# An antibody against biotin carboxyl carrier protein, edit by edit

Let's begin with the surface our antibody covers on biotin carboxyl carrier protein from Marinilabiliaceae. It is mostly strands, with some loops, and it mixes hydrophobic side chains with charged ones.

Here is the target: MKTLAKNGNRQEEIKVLNRDGSLLTVAIGEREYTLDIEKVENGVYSVLHKGKSHNMEIIKNGNKNHYTVNTQYKSFDIEIAPATPAANRTAKNGKLIEKIKAPIPGKIVSVKVKIGDLVEANQTLIVLSAMKMENELKSPIKGVVKDVTVKKDDVVRENFVLVEVKALD

And here is the starting antibody Fv: VH: QVQLQQPGAEVVKPGASVRLSCKASGYTRTNDFINWVKQRPGQGLEWIGNIYTYDGGTNHNEKFKSKATLTADTSSSTAYMQLSSLTSDDSAVYYCARFYYSPDDSGYWGQGTTLTVSS VL: DVQMTQSPASLSVSVGETVTITCRASENVDFMVAWYQQKQGKSPQLLVYAASSLGAGVPSRFSGSGSGTQYSLKINSLQSEDFGSYYCQHTFSSTDTFGSGTKLEIK

Numbering runs sequentially along each chain. Antibody residues are labelled heavy or light, and the others belong to the target. The heavy chain covers F160 and V161, the light chain covers P105 and M131, and both reach V155 and R157.

Every structure here, and every gain, loss or tie, is computed rather than measured. We make each variant from the current lead, initially the starting antibody.

## Light D30S

Light D30, in CDR-L1, rests against M131 and hydrogen-bonds to its backbone. In the prediction, serine seems not to matter for binding, so we leave it out. It keeps the hydrogen bond without the packing, suggesting the negative charge is dispensable.

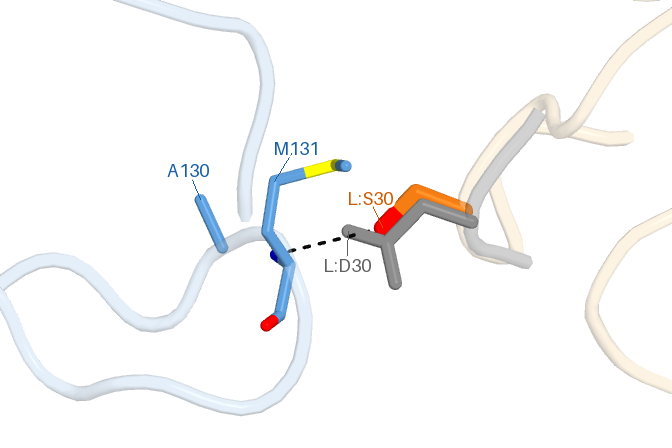
Light D30S near A130 and M131, with the old side chain gray, the new one orange and target residues blue. Each close-up shows one of several predicted models, with close polar atoms joined by dashes; the discussion ignores those that don't recur across predictions.

## Heavy N50Q

Heavy N50, in CDR-H2, only grazes R157. The glutamine variant is predicted to bind worse than the current lead. It gains a hydrogen bond to R157, but two disappear: heavy R29 to the T149 backbone, and the light S94 backbone to R157. The new bond may cost more than it returns.

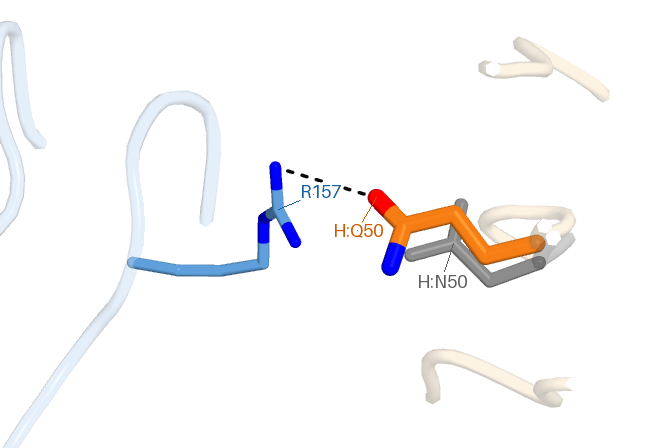
Heavy N50Q beside R157.

## Heavy D32K

Heavy D32, in CDR-H1, brushes F160. Lysine makes for a far worse predicted binder, with no reliable pose. So faint a contact doesn't explain that loss.

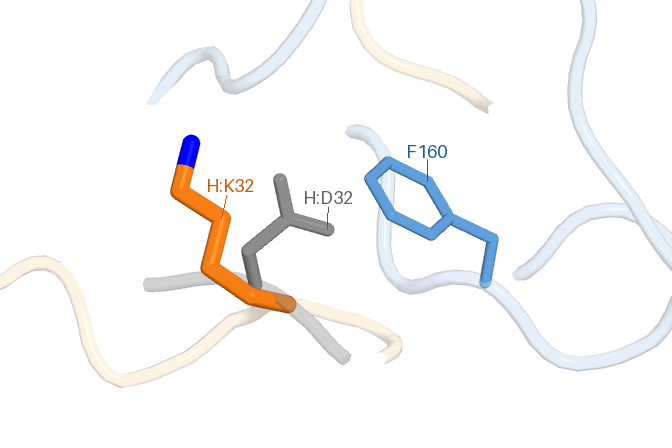
Heavy D32K near F160.

## Heavy S102F

Heavy S102, in CDR-H3, sits against D154. Phenylalanine seems to hurt modelled binding badly, and the complex becomes uncertain. A large, nonpolar ring probably fits poorly beside this carboxylate.

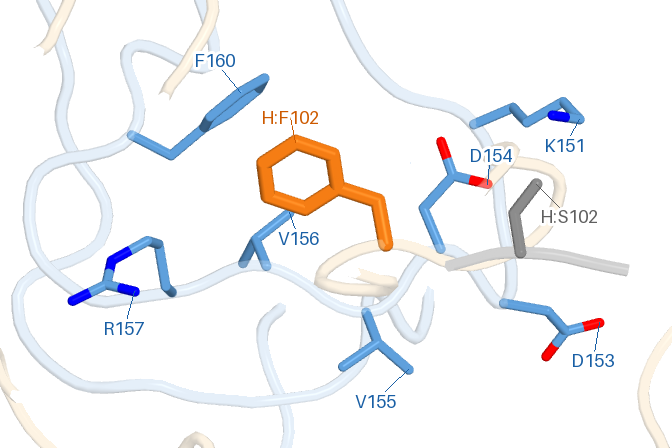
Heavy S102F overlaid on the lead's pose, near D153, D154 and V155.

## Heavy Y52V

Heavy Y52, in CDR-H2, lies against F160 and V161 and hydrogen-bonds to the V161 backbone. We expect the valine variant to bind far worse than the current lead. No dependable pose emerges. Valine is hydrophobic, but presumably misses tyrosine's reach and hydroxyl.

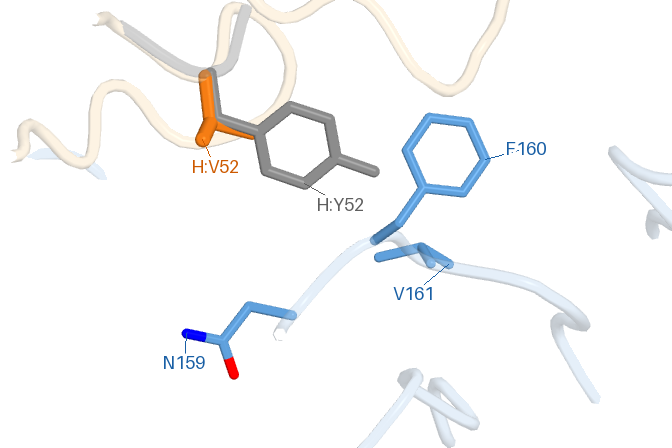
Heavy Y52V overlaid on the lead's pose, near F160 and V161.

## Heavy F33D, Y52D and Y100I

Heavy F33, in CDR-H1, contacts R157 and F160, while heavy Y52 covers F160 and V161. Heavy Y100, in CDR-H3, touches F160 and hydrogen-bonds to D154. Together, the edits make for a much weaker predicted binder, with no clear placement. Three rings leave F160 at once, so we can't single one out.

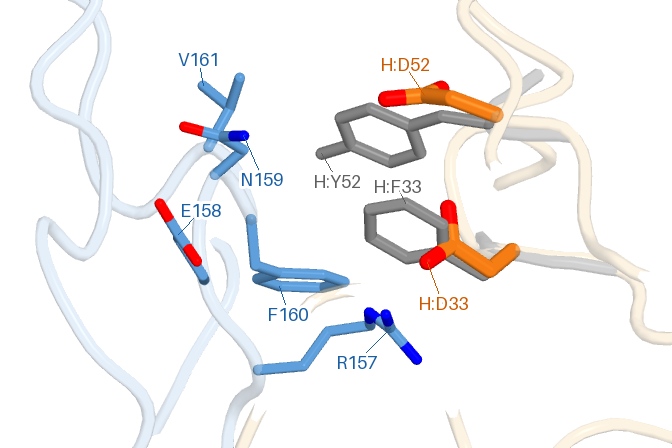
Heavy F33D and Y52D overlaid on the lead's pose, near R157, F160 and V161.

## Heavy Y54K and D55W, light S94K

In CDR-H2, heavy Y54 lies against K99, V161 and E164, hydrogen-bonding to the last, and heavy D55 skims K101. The light S94 backbone bonds to R157. This combination seems to damage computed binding severely, leaving the pose unresolved. Lysines near K99 and R157 could be repelled, though no edit is isolated.

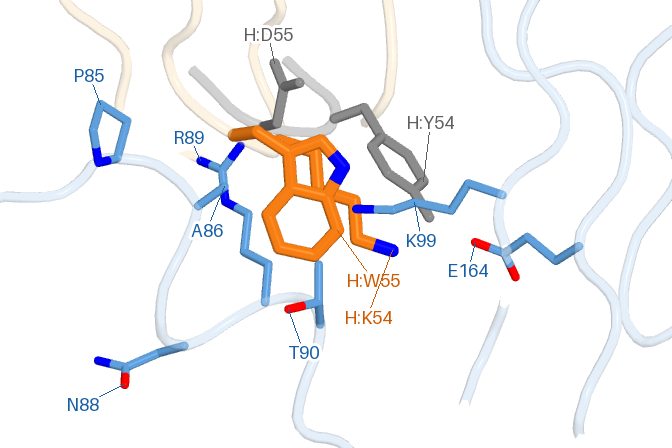
Heavy Y54K and D55W overlaid on the lead's pose, with K99, E164 and nearby target residues.

## Heavy Y52D

Now we change only heavy Y52, the ring against F160 and V161. This variant is predicted to bind far worse than the current lead, and has no trustworthy pose. A short, charged side chain is probably poor cover for this hydrophobic patch.

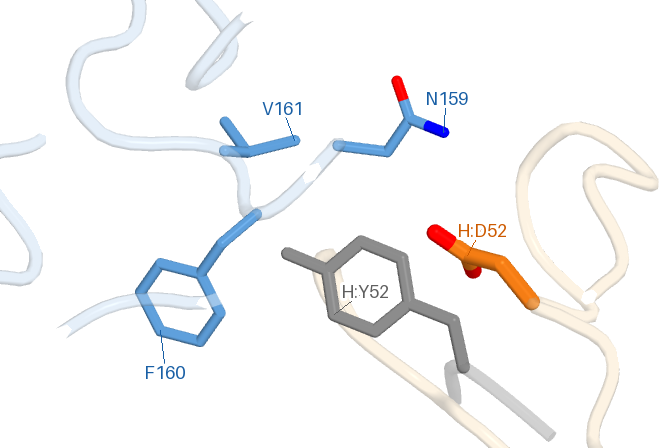
Heavy Y52D near N159, F160 and V161.

## Heavy Y52N and Y100I, light S53M

Heavy Y52 and Y100 both touch F160, and bond to V161 and D154 respectively. Light S53, in CDR-L2, has no lasting contact. The three edits make for a far poorer modelled binder, without a settled pose. Losing heavy Y52 might suffice, judging by its single edits.

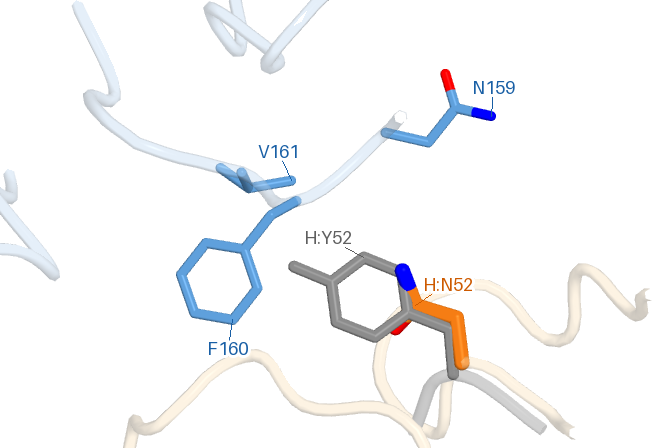
Heavy Y52N near N159, F160 and V161.

## Heavy N31K, N50F and Y100R

Heavy N31, in CDR-H1, grazes F160, and heavy N50 grazes R157. Heavy Y100 contacts F160 and D154. These edits seem to help predicted binding, and the variant becomes the current lead.

The pose shifts, and light S94 loses its bond to R157. Heavy F50 packs against R157, heavy R100 forms a salt bridge with D154 while still touching F160, and heavy K31 makes no steady contact. Aromatic rings pair well with arginine, and opposite charges attract, so either new interaction could contribute.

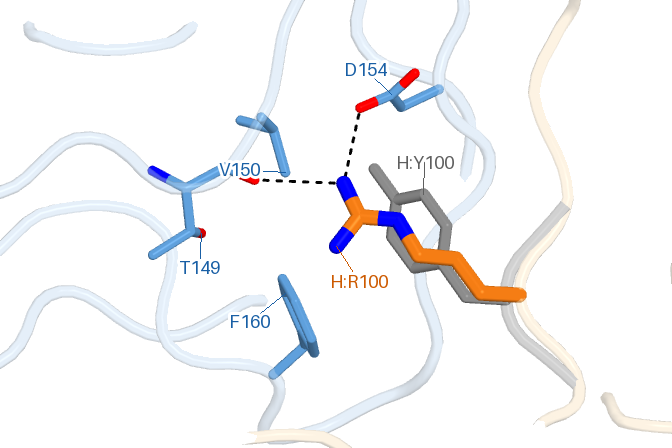
Heavy Y100R near D154 and F160, with the old binder overlaid on the new pose.

## Heavy F50R, Y52S and Y101T

Heavy F50 rests on R157, and heavy Y52 on F160 and V161. Heavy Y101, in CDR-H3, bonds backbone to backbone with V155. We expect this variant to bind much worse than the current lead.

In a shifted pose, heavy R50 puts positive charge beside R157, heavy S52 loses steady contact, and heavy T101 only brushes the target. Repulsion and lost contacts probably outweigh the few gained elsewhere.

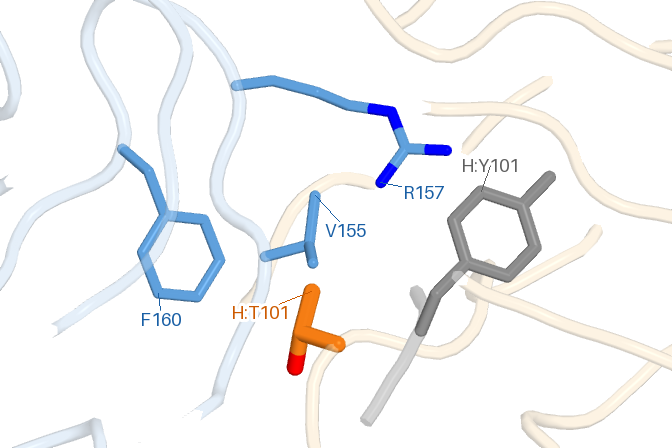
Heavy Y101T near V155, R157 and F160.

## Heavy F50N, Y52N and R100Y

Here we restore two starting residues, replacing heavy F50 against R157 and heavy R100 at D154, and also edit heavy Y52 over F160 and V161. That makes for a far worse predicted binder.

The pose moves, and the restored residues resume their old contacts. Heavy N52 bonds to the N159 backbone but leaves F160 and V161. A hydrogen bond may be no substitute for the ring, although the reversions could also contribute.

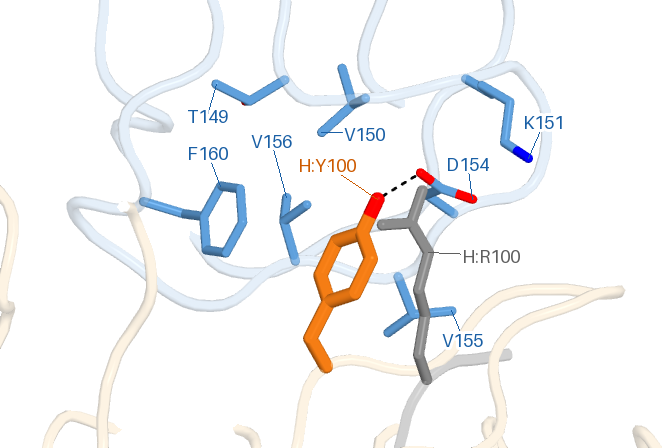
Heavy R100Y near D154 and F160.

## Heavy R29K, Y52W and Y54F

Heavy R29, in CDR-H1, has no steady contact in this lead. Heavy Y52 and Y54 both touch V161, and hydrogen-bond to its backbone and to E164 respectively. These conservative-looking edits seem to hurt computed binding greatly, and no convincing pose remains. Both hydroxyls go and tryptophan adds bulk, so aromatic character alone may not be enough.

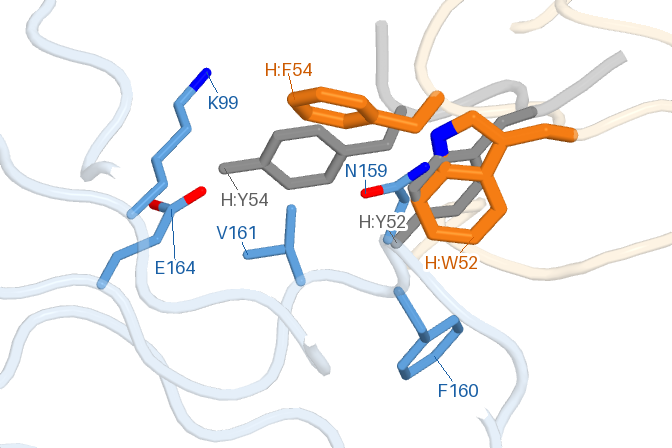
Heavy Y52W and Y54F near K99, F160, V161 and E164.

## Light T91F

Light T91, in CDR-L3, just reaches P105. The variant is predicted to bind about as well as the current lead, which we keep. The ring meets V155, but the pose shifts and light S93 loses its backbone bond to R157. Perhaps the two effects cancel.

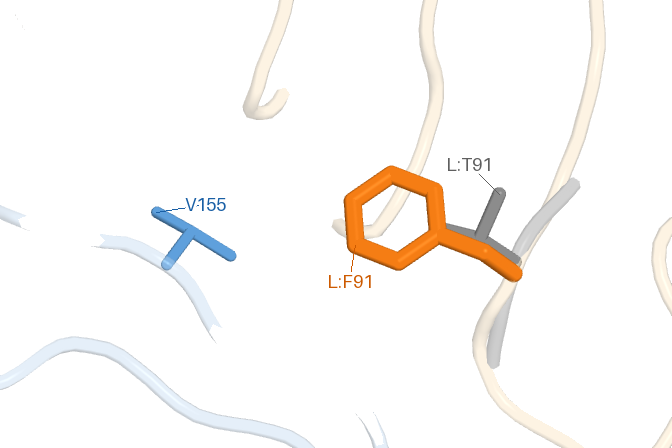
Light T91F beside V155.

## Heavy F33L, Y54E and R100I

Heavy F33 contacts R157 and F160, heavy Y54 spans K99, V161 and E164, and heavy R100 pairs with D154. The edits make for a much worse modelled binder, with no firm placement. Glutamate near E164 is one possible cause, and the lost rings are another.

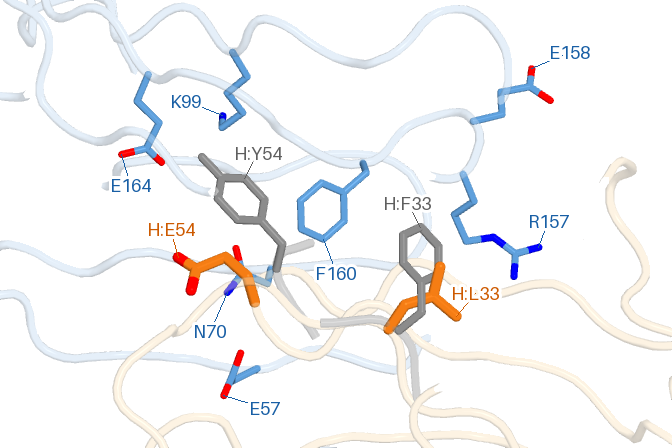
Heavy F33L and Y54E overlaid on the lead's pose, near K99, R157, F160 and E164.

## Heavy R100I

Next we change only heavy R100, which salt-bridges D154 and touches F160. Isoleucine seems to help predicted binding, and we carry it forward.

It nestles against V156, R157 and F160. Heavy S102 now hydrogen-bonds to D154, and heavy Y101 adds packing on V155. Hydrophobic fit appears worth more here than the salt bridge. The earlier losses involving this isoleucine therefore probably came from its companion edits, though it also had different neighbours in some.

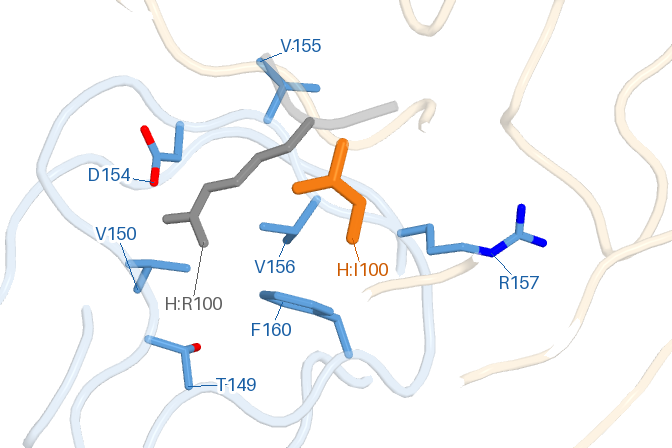
Heavy R100I near D154, V156, R157 and F160.

## Heavy Y52E

Heavy Y52 still covers F160 and V161 and bonds to the V161 backbone. The glutamate variant is expected to bind far worse than the current lead, and its pose is unreliable. Though longer than aspartate, it likewise offers charge where a ring seems needed.

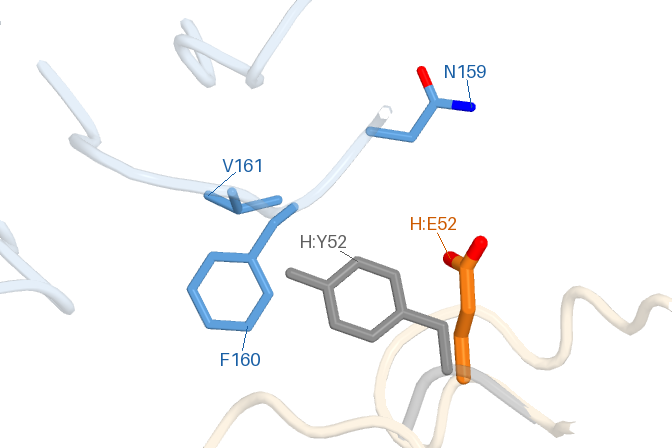
Heavy Y52E near N159, F160 and V161.

## What this target asks for

Our best design carries heavy N31K, N50F and Y100I. It is predicted to bind far better than the start, with a confidently modelled interface.

Here is its sequence: VH: QVQLQQPGAEVVKPGASVRLSCKASGYTRTKDFINWVKQRPGQGLEWIGFIYTYDGGTNHNEKFKSKATLTADTSSSTAYMQLSSLTSDDSAVYYCARFIYSPDDSGYWGQGTTLTVSS VL: DVQMTQSPASLSVSVGETVTITCRASENVDFMVAWYQQKQGKSPQLLVYAASSLGAGVPSRFSGSGSGTQYSLKINSLQSEDFGSYYCQHTFSSTDTFGSGTKLEIK

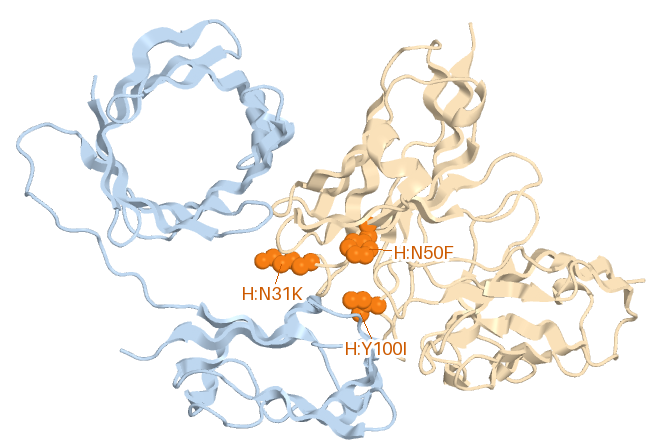
The final complex, with the target pale blue, the binder pale orange and side chains that differ from the start as orange spheres.

Around F160 and V161, the predictions favor hydrophobic cover: tyrosine at heavy 52 and isoleucine at heavy 100. They also favor keeping heavy F33 and Y54, although those changed only in combinations. R157 is met by heavy F33 and F50, a salt bridge from light D96, and the light S93 backbone.

Along the neighbouring strand, the favored design keeps heavy Y101's backbone bond to V155, a small polar heavy S102 beside D154, and a salt bridge from heavy D104 to K151. Light M32, Y49 and F92 cover P105, V155 and M131 between them, while light 30 and 91 tolerate the edits tried.

The predictions argue against replacing heavy Y52, adding bulk at heavy 102, putting lysine at heavy 32 or glutamine at heavy 50, and, more tentatively, placing positive charge beside R157.